Client: The target is the bacterial flagellar protein FlbD.

Target sequence: MILVTRLNGTKFYINAELIRTIESTPDTVITLVDDMKLVVKEAPEIIVERVVEYRRKVRAPFSGIDSLD

Starting minibinder sequence: SNFPPKAQVLYNFFKSLAKKNPKVFRRIVALSDDPDKSEEFMKVIAEEIEKVPLSEQLKLQGAISDAEFFEKWYGPVAKKVEREVEEELNS

Consultant: Every structure and binding outcome here is a computer prediction, not a measurement.

Client: What happens with Gln57Ser, in the binder's fourth helix?

Consultant: Predicted binding is unchanged. Gln57 forms a hydrogen bond with target Asn15, whereas the shorter serine only grazes that residue and target Leu18. The bond therefore seems dispensable. The starting design remains the reference, the best design so far, on which each candidate is built and against which it is judged.

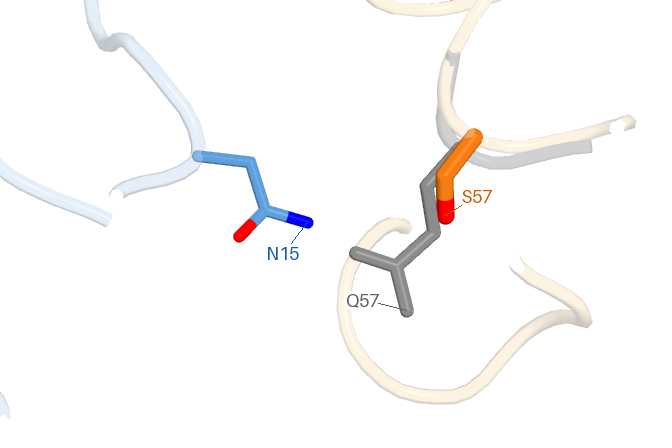
Gln57Ser is shown beside target Asn15, with the old side chain in gray, the new one in orange and the target residue in blue. These views use one predicted model apiece and draw its polar contacts as dashes; the discussion ignores those that don't recur across predictions.

Client: And Glu50Ala, in the third helix?

Consultant: Computed binding stays about level, so the reference stands. Glu50 lies against target Met1 and hydrogen-bonds to its backbone. Alanine hardly reaches Met1, and binder Ile49 loses its contact with that residue too. The glutamate's interactions apparently bring little net benefit.

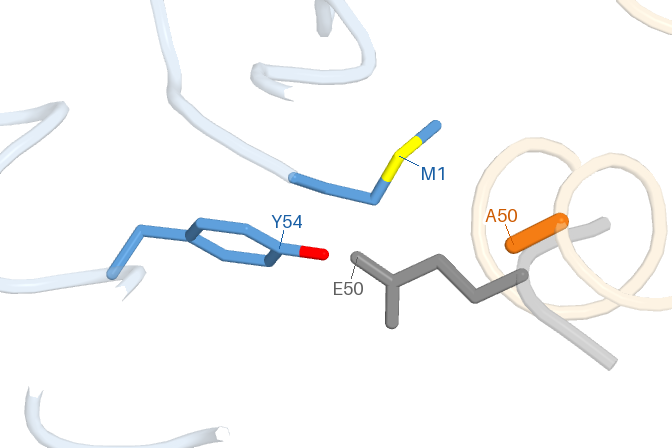
Glu50Ala is shown with target Met1 and Tyr54.

Client: How does Ala46Ile fare, in the same helix?

Consultant: Predicted binding is reduced, and the mutation is dropped. Ala46 rests its methyl group against target Met1 and Tyr13. With isoleucine, the binder has no reliable placement, so I cannot describe new contacts. A bulky, branched side chain may simply not fit there.

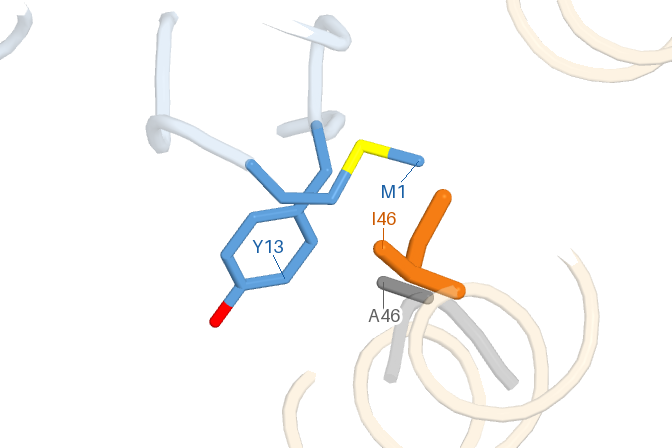
Ala46Ile appears next to target Met1 and Tyr13.

Client: What about Ser65Leu, in the fourth helix?

Consultant: Computed binding goes down, so serine stays. Ser65 sits against target Phe12, and its backbone hydrogen-bonds to target Arg6. The leucine candidate's position on the target is too uncertain to interpret. Crowding by the larger side chain is plausible, but only an inference.

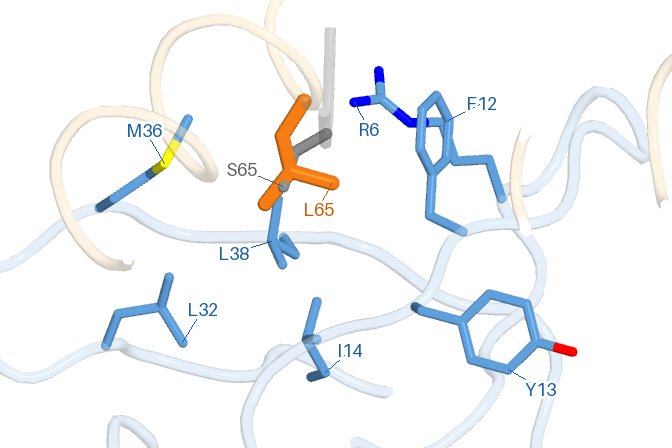
Ser65Leu is shown among target residues including Arg6, Phe12, Met36 and Leu38.

Client: And Ser65Ala at that position?

Consultant: This leaves predicted binding essentially unchanged. Alanine preserves both the contact with target Phe12 and the bond to target Arg6, which uses the binder's backbone and needs no particular side chain. The serine hydroxyl appears unnecessary, but removing it offers no gain, and the reference keeps Ser65.

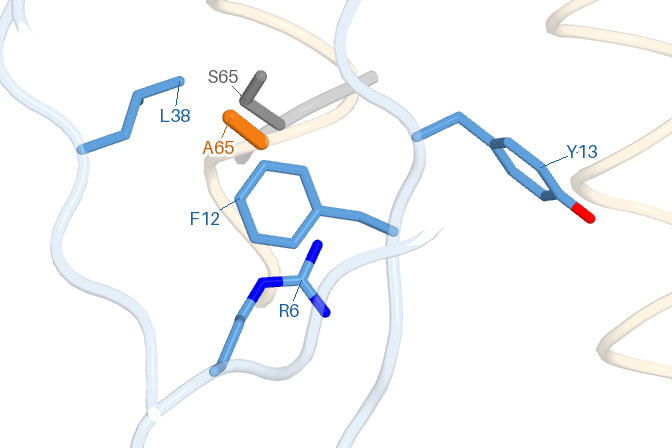
Ser65Ala is drawn with target Arg6, Phe12, Tyr13 and Leu38.

Client: What does Ala67Tyr do, in the fifth helix?

Consultant: It improves predicted binding. Alanine only brushes target Arg6, while tyrosine extends far enough to lie against both Arg6 and Thr10 of the target. An aromatic ring offers a broad surface to an arginine side chain, which may contribute here. This candidate becomes the reference.

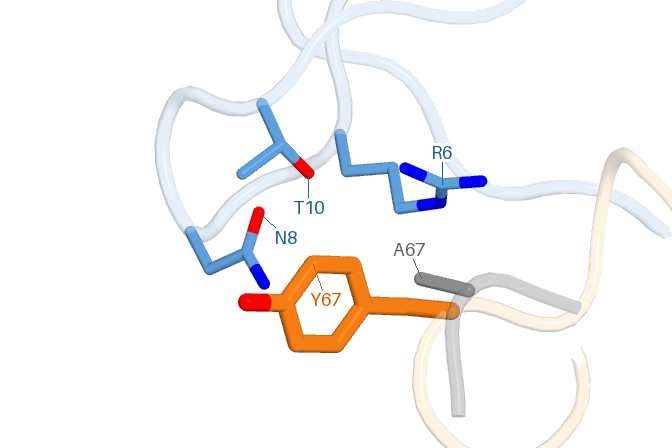
Ala67Tyr is shown near target Arg6, Asn8 and Thr10.

Client: With Tyr67 in place, what comes of Glu50Asp?

Consultant: Computed binding goes down sharply, and the mutation is discarded. Like glutamate, aspartate touches target Met1 and hydrogen-bonds to its backbone, so the contacts do not explain the loss. Perhaps the shorter side chain holds its negative charge in a less favorable spot, a cost that alanine would avoid.

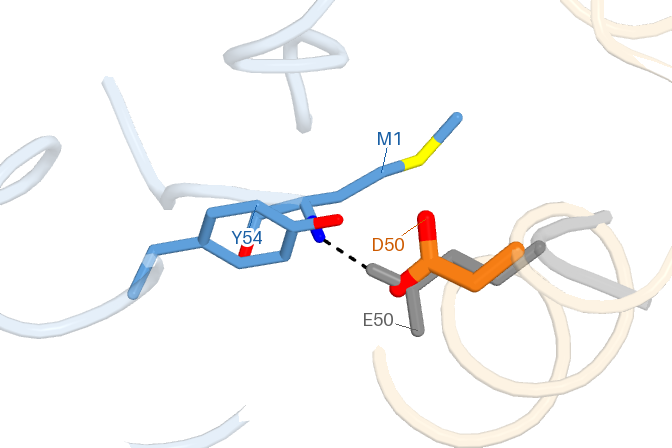
Glu50Asp appears with target Met1 and Tyr54.

Client: How about Lys43Trp, in the third helix?

Consultant: Predicted binding is reduced, so Lys43 stays. Both lysine and tryptophan lean on target Tyr13, and the large ring system finds no additional partner. Lysine's flexibility or charge may suit this site better, though the contacts alone do not settle that.

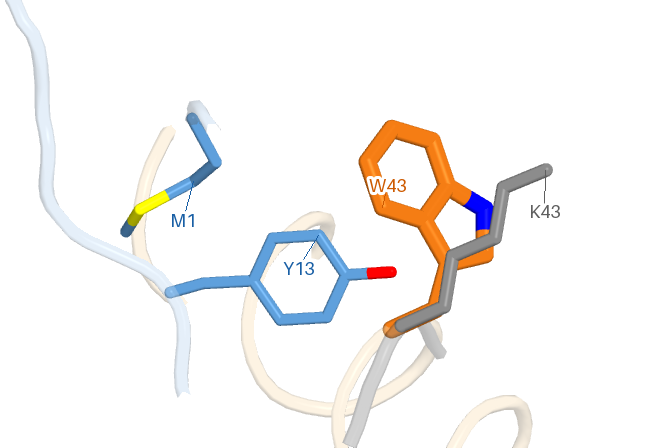
Lys43Trp is shown beside target Met1 and Tyr13.

Client: Returning to binder position 57, what does Gln57Arg give?

Consultant: Computed binding goes down, and the reference holds. Arginine gives up the hydrogen bond to target Asn15 and only skims Asn15 and Leu18, although binder Glu50 gains a hydrogen bond to target Tyr54. Since serine loses the Asn15 bond without penalty, arginine's bulk or positive charge is the likelier cause.

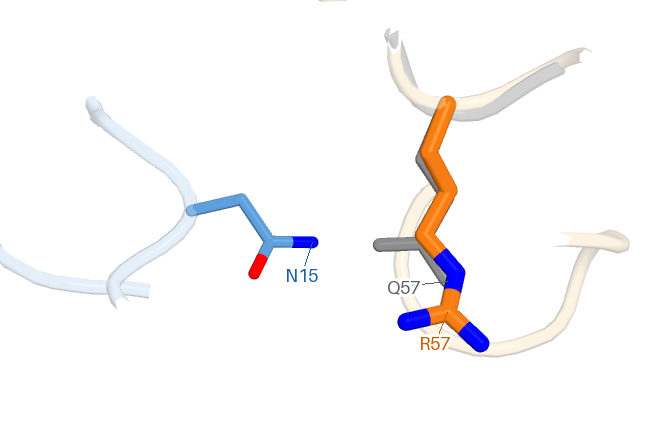
Gln57Arg is drawn next to target Asn15.

Client: What is the result for Glu50Phe?

Consultant: Predicted binding is improved. Phenylalanine cannot make glutamate's hydrogen bond to the backbone of target Met1, but it still touches Met1 and also meets target Tyr13, Ile14 and Asn15. Binder Lys43 and Glu47 gain contact with Met1 as Ile49 loses it. Because alanine brings no gain here, the benefit probably comes from the ring covering this largely nonpolar patch, beyond merely removing a charge. The reference is now Glu50Phe/Ala67Tyr.

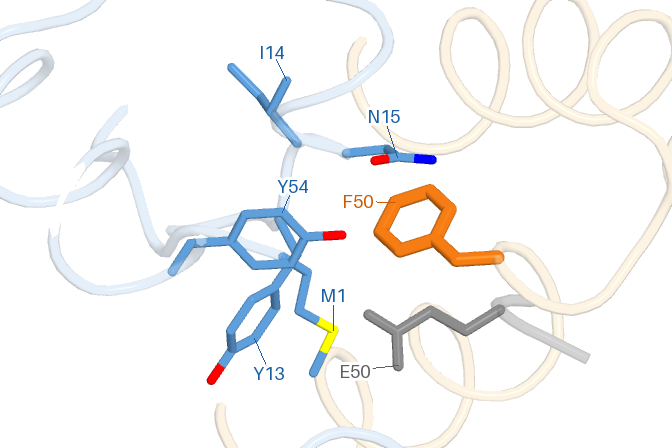
Glu50Phe is shown with target Met1, Tyr13, Ile14, Asn15 and Tyr54.

Client: How does Tyr67Ser compare with that reference?

Consultant: It reduces predicted binding and is not kept. Serine still meets target Arg6 but lacks tyrosine's contact with target Thr10. The smaller contact surface might matter, or a polar hydroxyl so near the backbone might be poorly accommodated.

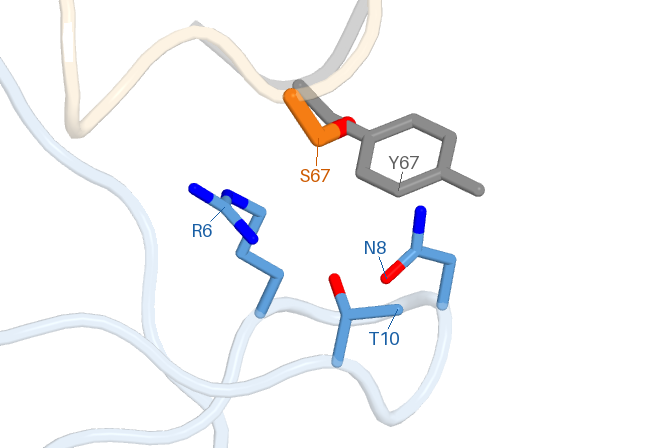
Tyr67Ser appears near target Arg6, Asn8 and Thr10.

Client: And Ser65Asn, back in the fourth helix?

Consultant: Computed binding goes down by a large margin, so Ser65 remains. In this reference, serine touches target Phe12 and Leu38, with its backbone bonded to target Arg6. Asparagine keeps all of that and reaches target Met36, but binder Phe50 loses contact with target Tyr13. I suspect that a larger, polar amide sits badly among these hydrophobic residues and shifts the binder.

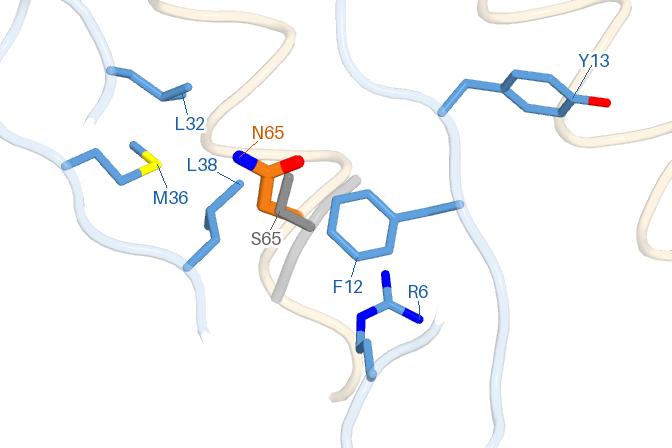
Ser65Asn is drawn among target Arg6, Phe12, Tyr13, Leu32, Met36 and Leu38.

Client: What happens with Tyr67Gly?

Consultant: Predicted binding is about the same, and the reference keeps tyrosine. Glycine loses the contact with target Thr10 and scarcely reaches target Arg6, so the contacts do not account for this result. It cautions against treating the ring as essential. Glycine's backbone freedom may compensate in a way that alanine and serine cannot.

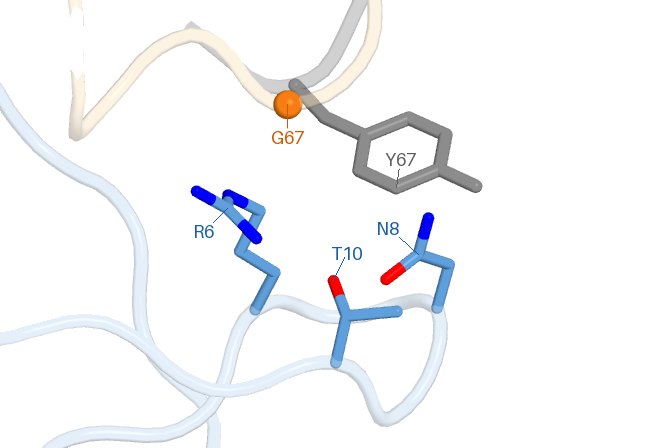
Tyr67Gly is shown with target Arg6, Asn8 and Thr10.

Client: And Tyr67Glu?

Consultant: Here computed binding goes down, so tyrosine stays. Glutamate retains the contacts with target Arg6 and Thr10 and adds hydrogen bonds to target Asn8 and Thr10. Those bonds may fail to repay the cost of taking a charged group out of water, even with an arginine nearby.

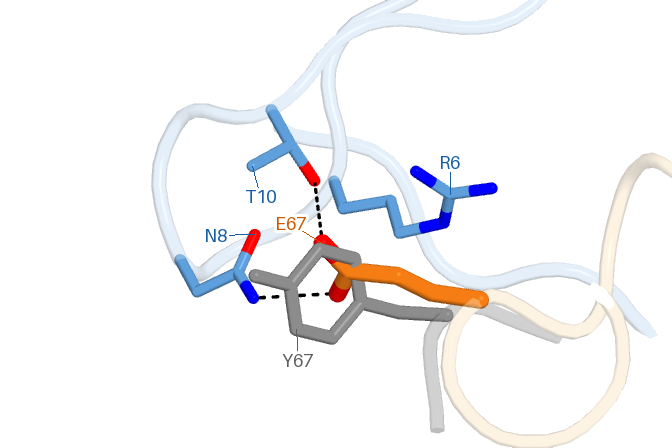
Tyr67Glu is drawn beside target Arg6, Asn8 and Thr10.

Client: What does Ser65Ile do?

Consultant: Predicted binding is reduced, and the candidate is set aside. Isoleucine keeps the backbone bond to target Arg6 and the contacts with target Phe12 and Leu38, and adds Met36. Elsewhere, binder Met42 and Ile64 come against target Phe12, while binder Met42 and Phe50 both lose target Tyr13. With leucine, asparagine and isoleucine all unfavorable and alanine tolerated, size looks like the main constraint.

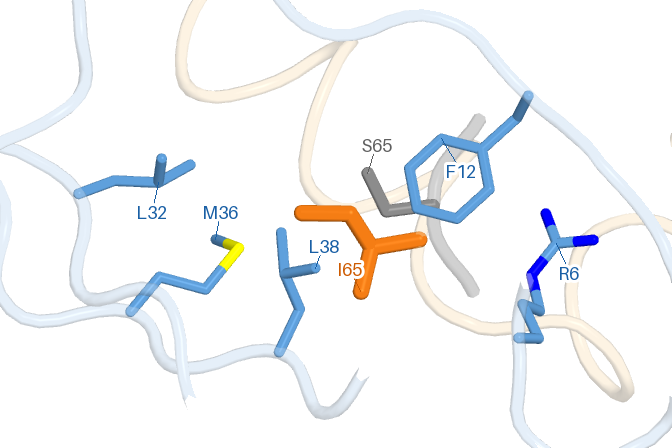
Ser65Ile appears among target Arg6, Phe12, Leu32, Met36 and Leu38.

Client: How does Lys6Arg fare, in the binder's first helix?

Consultant: Computed binding goes up, and this candidate becomes the reference. Neither lysine nor arginine at binder position 6 makes a consistent contact with the target, so the interface offers no direct explanation. An effect on the binder's own fold is possible, but that is conjecture.

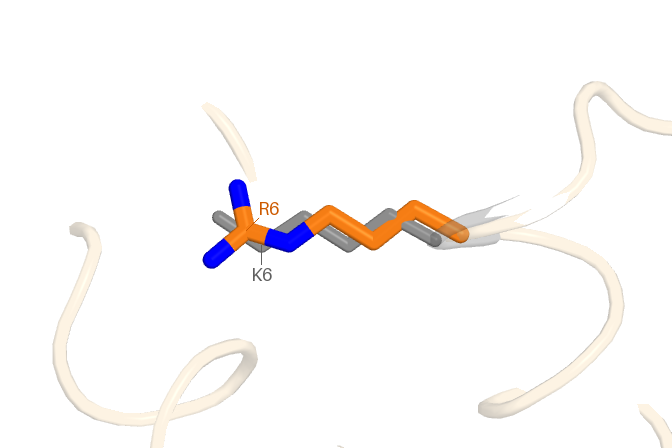
Lys6Arg is shown on the binder, with no target residue near enough to be drawn.

Client: Which design comes out best overall?

Consultant: It is Lys6Arg/Glu50Phe/Ala67Tyr. Its predicted binding is greatly improved over the starting design, and its interface is modelled with confidence.

Final sequence: SNFPPRAQVLYNFFKSLAKKNPKVFRRIVALSDDPDKSEEFMKVIAEEIFKVPLSEQLKLQGAISDYEFFEKWYGPVAKKVEREVEEELNS

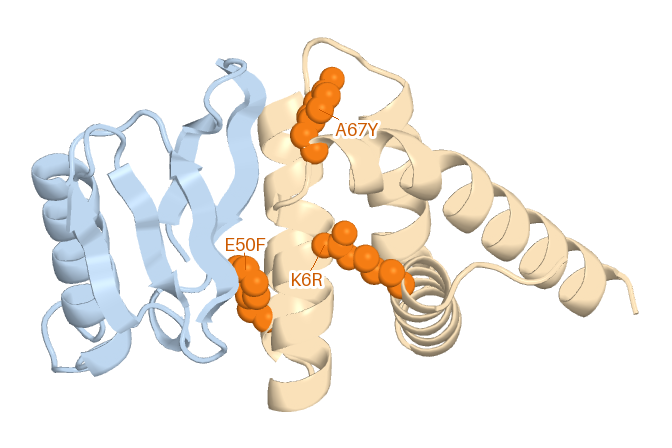
The whole final complex is shown with the target in pale blue, the binder in pale orange and the side chains of Lys6Arg/Glu50Phe/Ala67Tyr as orange spheres.

Client: So what does this target want from a binder?

Consultant: The predictions favor covering target Met1 and Tyr13 with the binder's third helix. Met42, Lys43, Ala46 and Phe50 gather around Tyr13, while Lys43, Glu47 and Phe50 meet Met1. Position 50 does best with an aromatic ring, which also reaches target Ile14 and Asn15. Small alanine is preferred to isoleucine at 46, and lysine to tryptophan at 43.

In the fourth helix, Leu58 lies against target Leu18, Val33 and Asp34, and Gln61 hydrogen-bonds to the backbone of target Tyr13 and Asn15, though no candidate tests either position. Position 57 accepts glutamine or serine. Position 65 favors a small side chain, serine or alanine, beside target Phe12, with its backbone bonded to target Arg6. In the fifth helix, Tyr67 is favored against target Arg6 and Thr10, although glycine does about as well. Arginine at binder position 6 helps for reasons the contacts do not reveal.

The predictions weigh most heavily against aspartate at 50 and asparagine at 65, and also against leucine or isoleucine at 65, arginine at 57, and serine or glutamate at 67. On this surface, a side chain's size and fit appear to do more for computed binding than extra hydrogen bonds.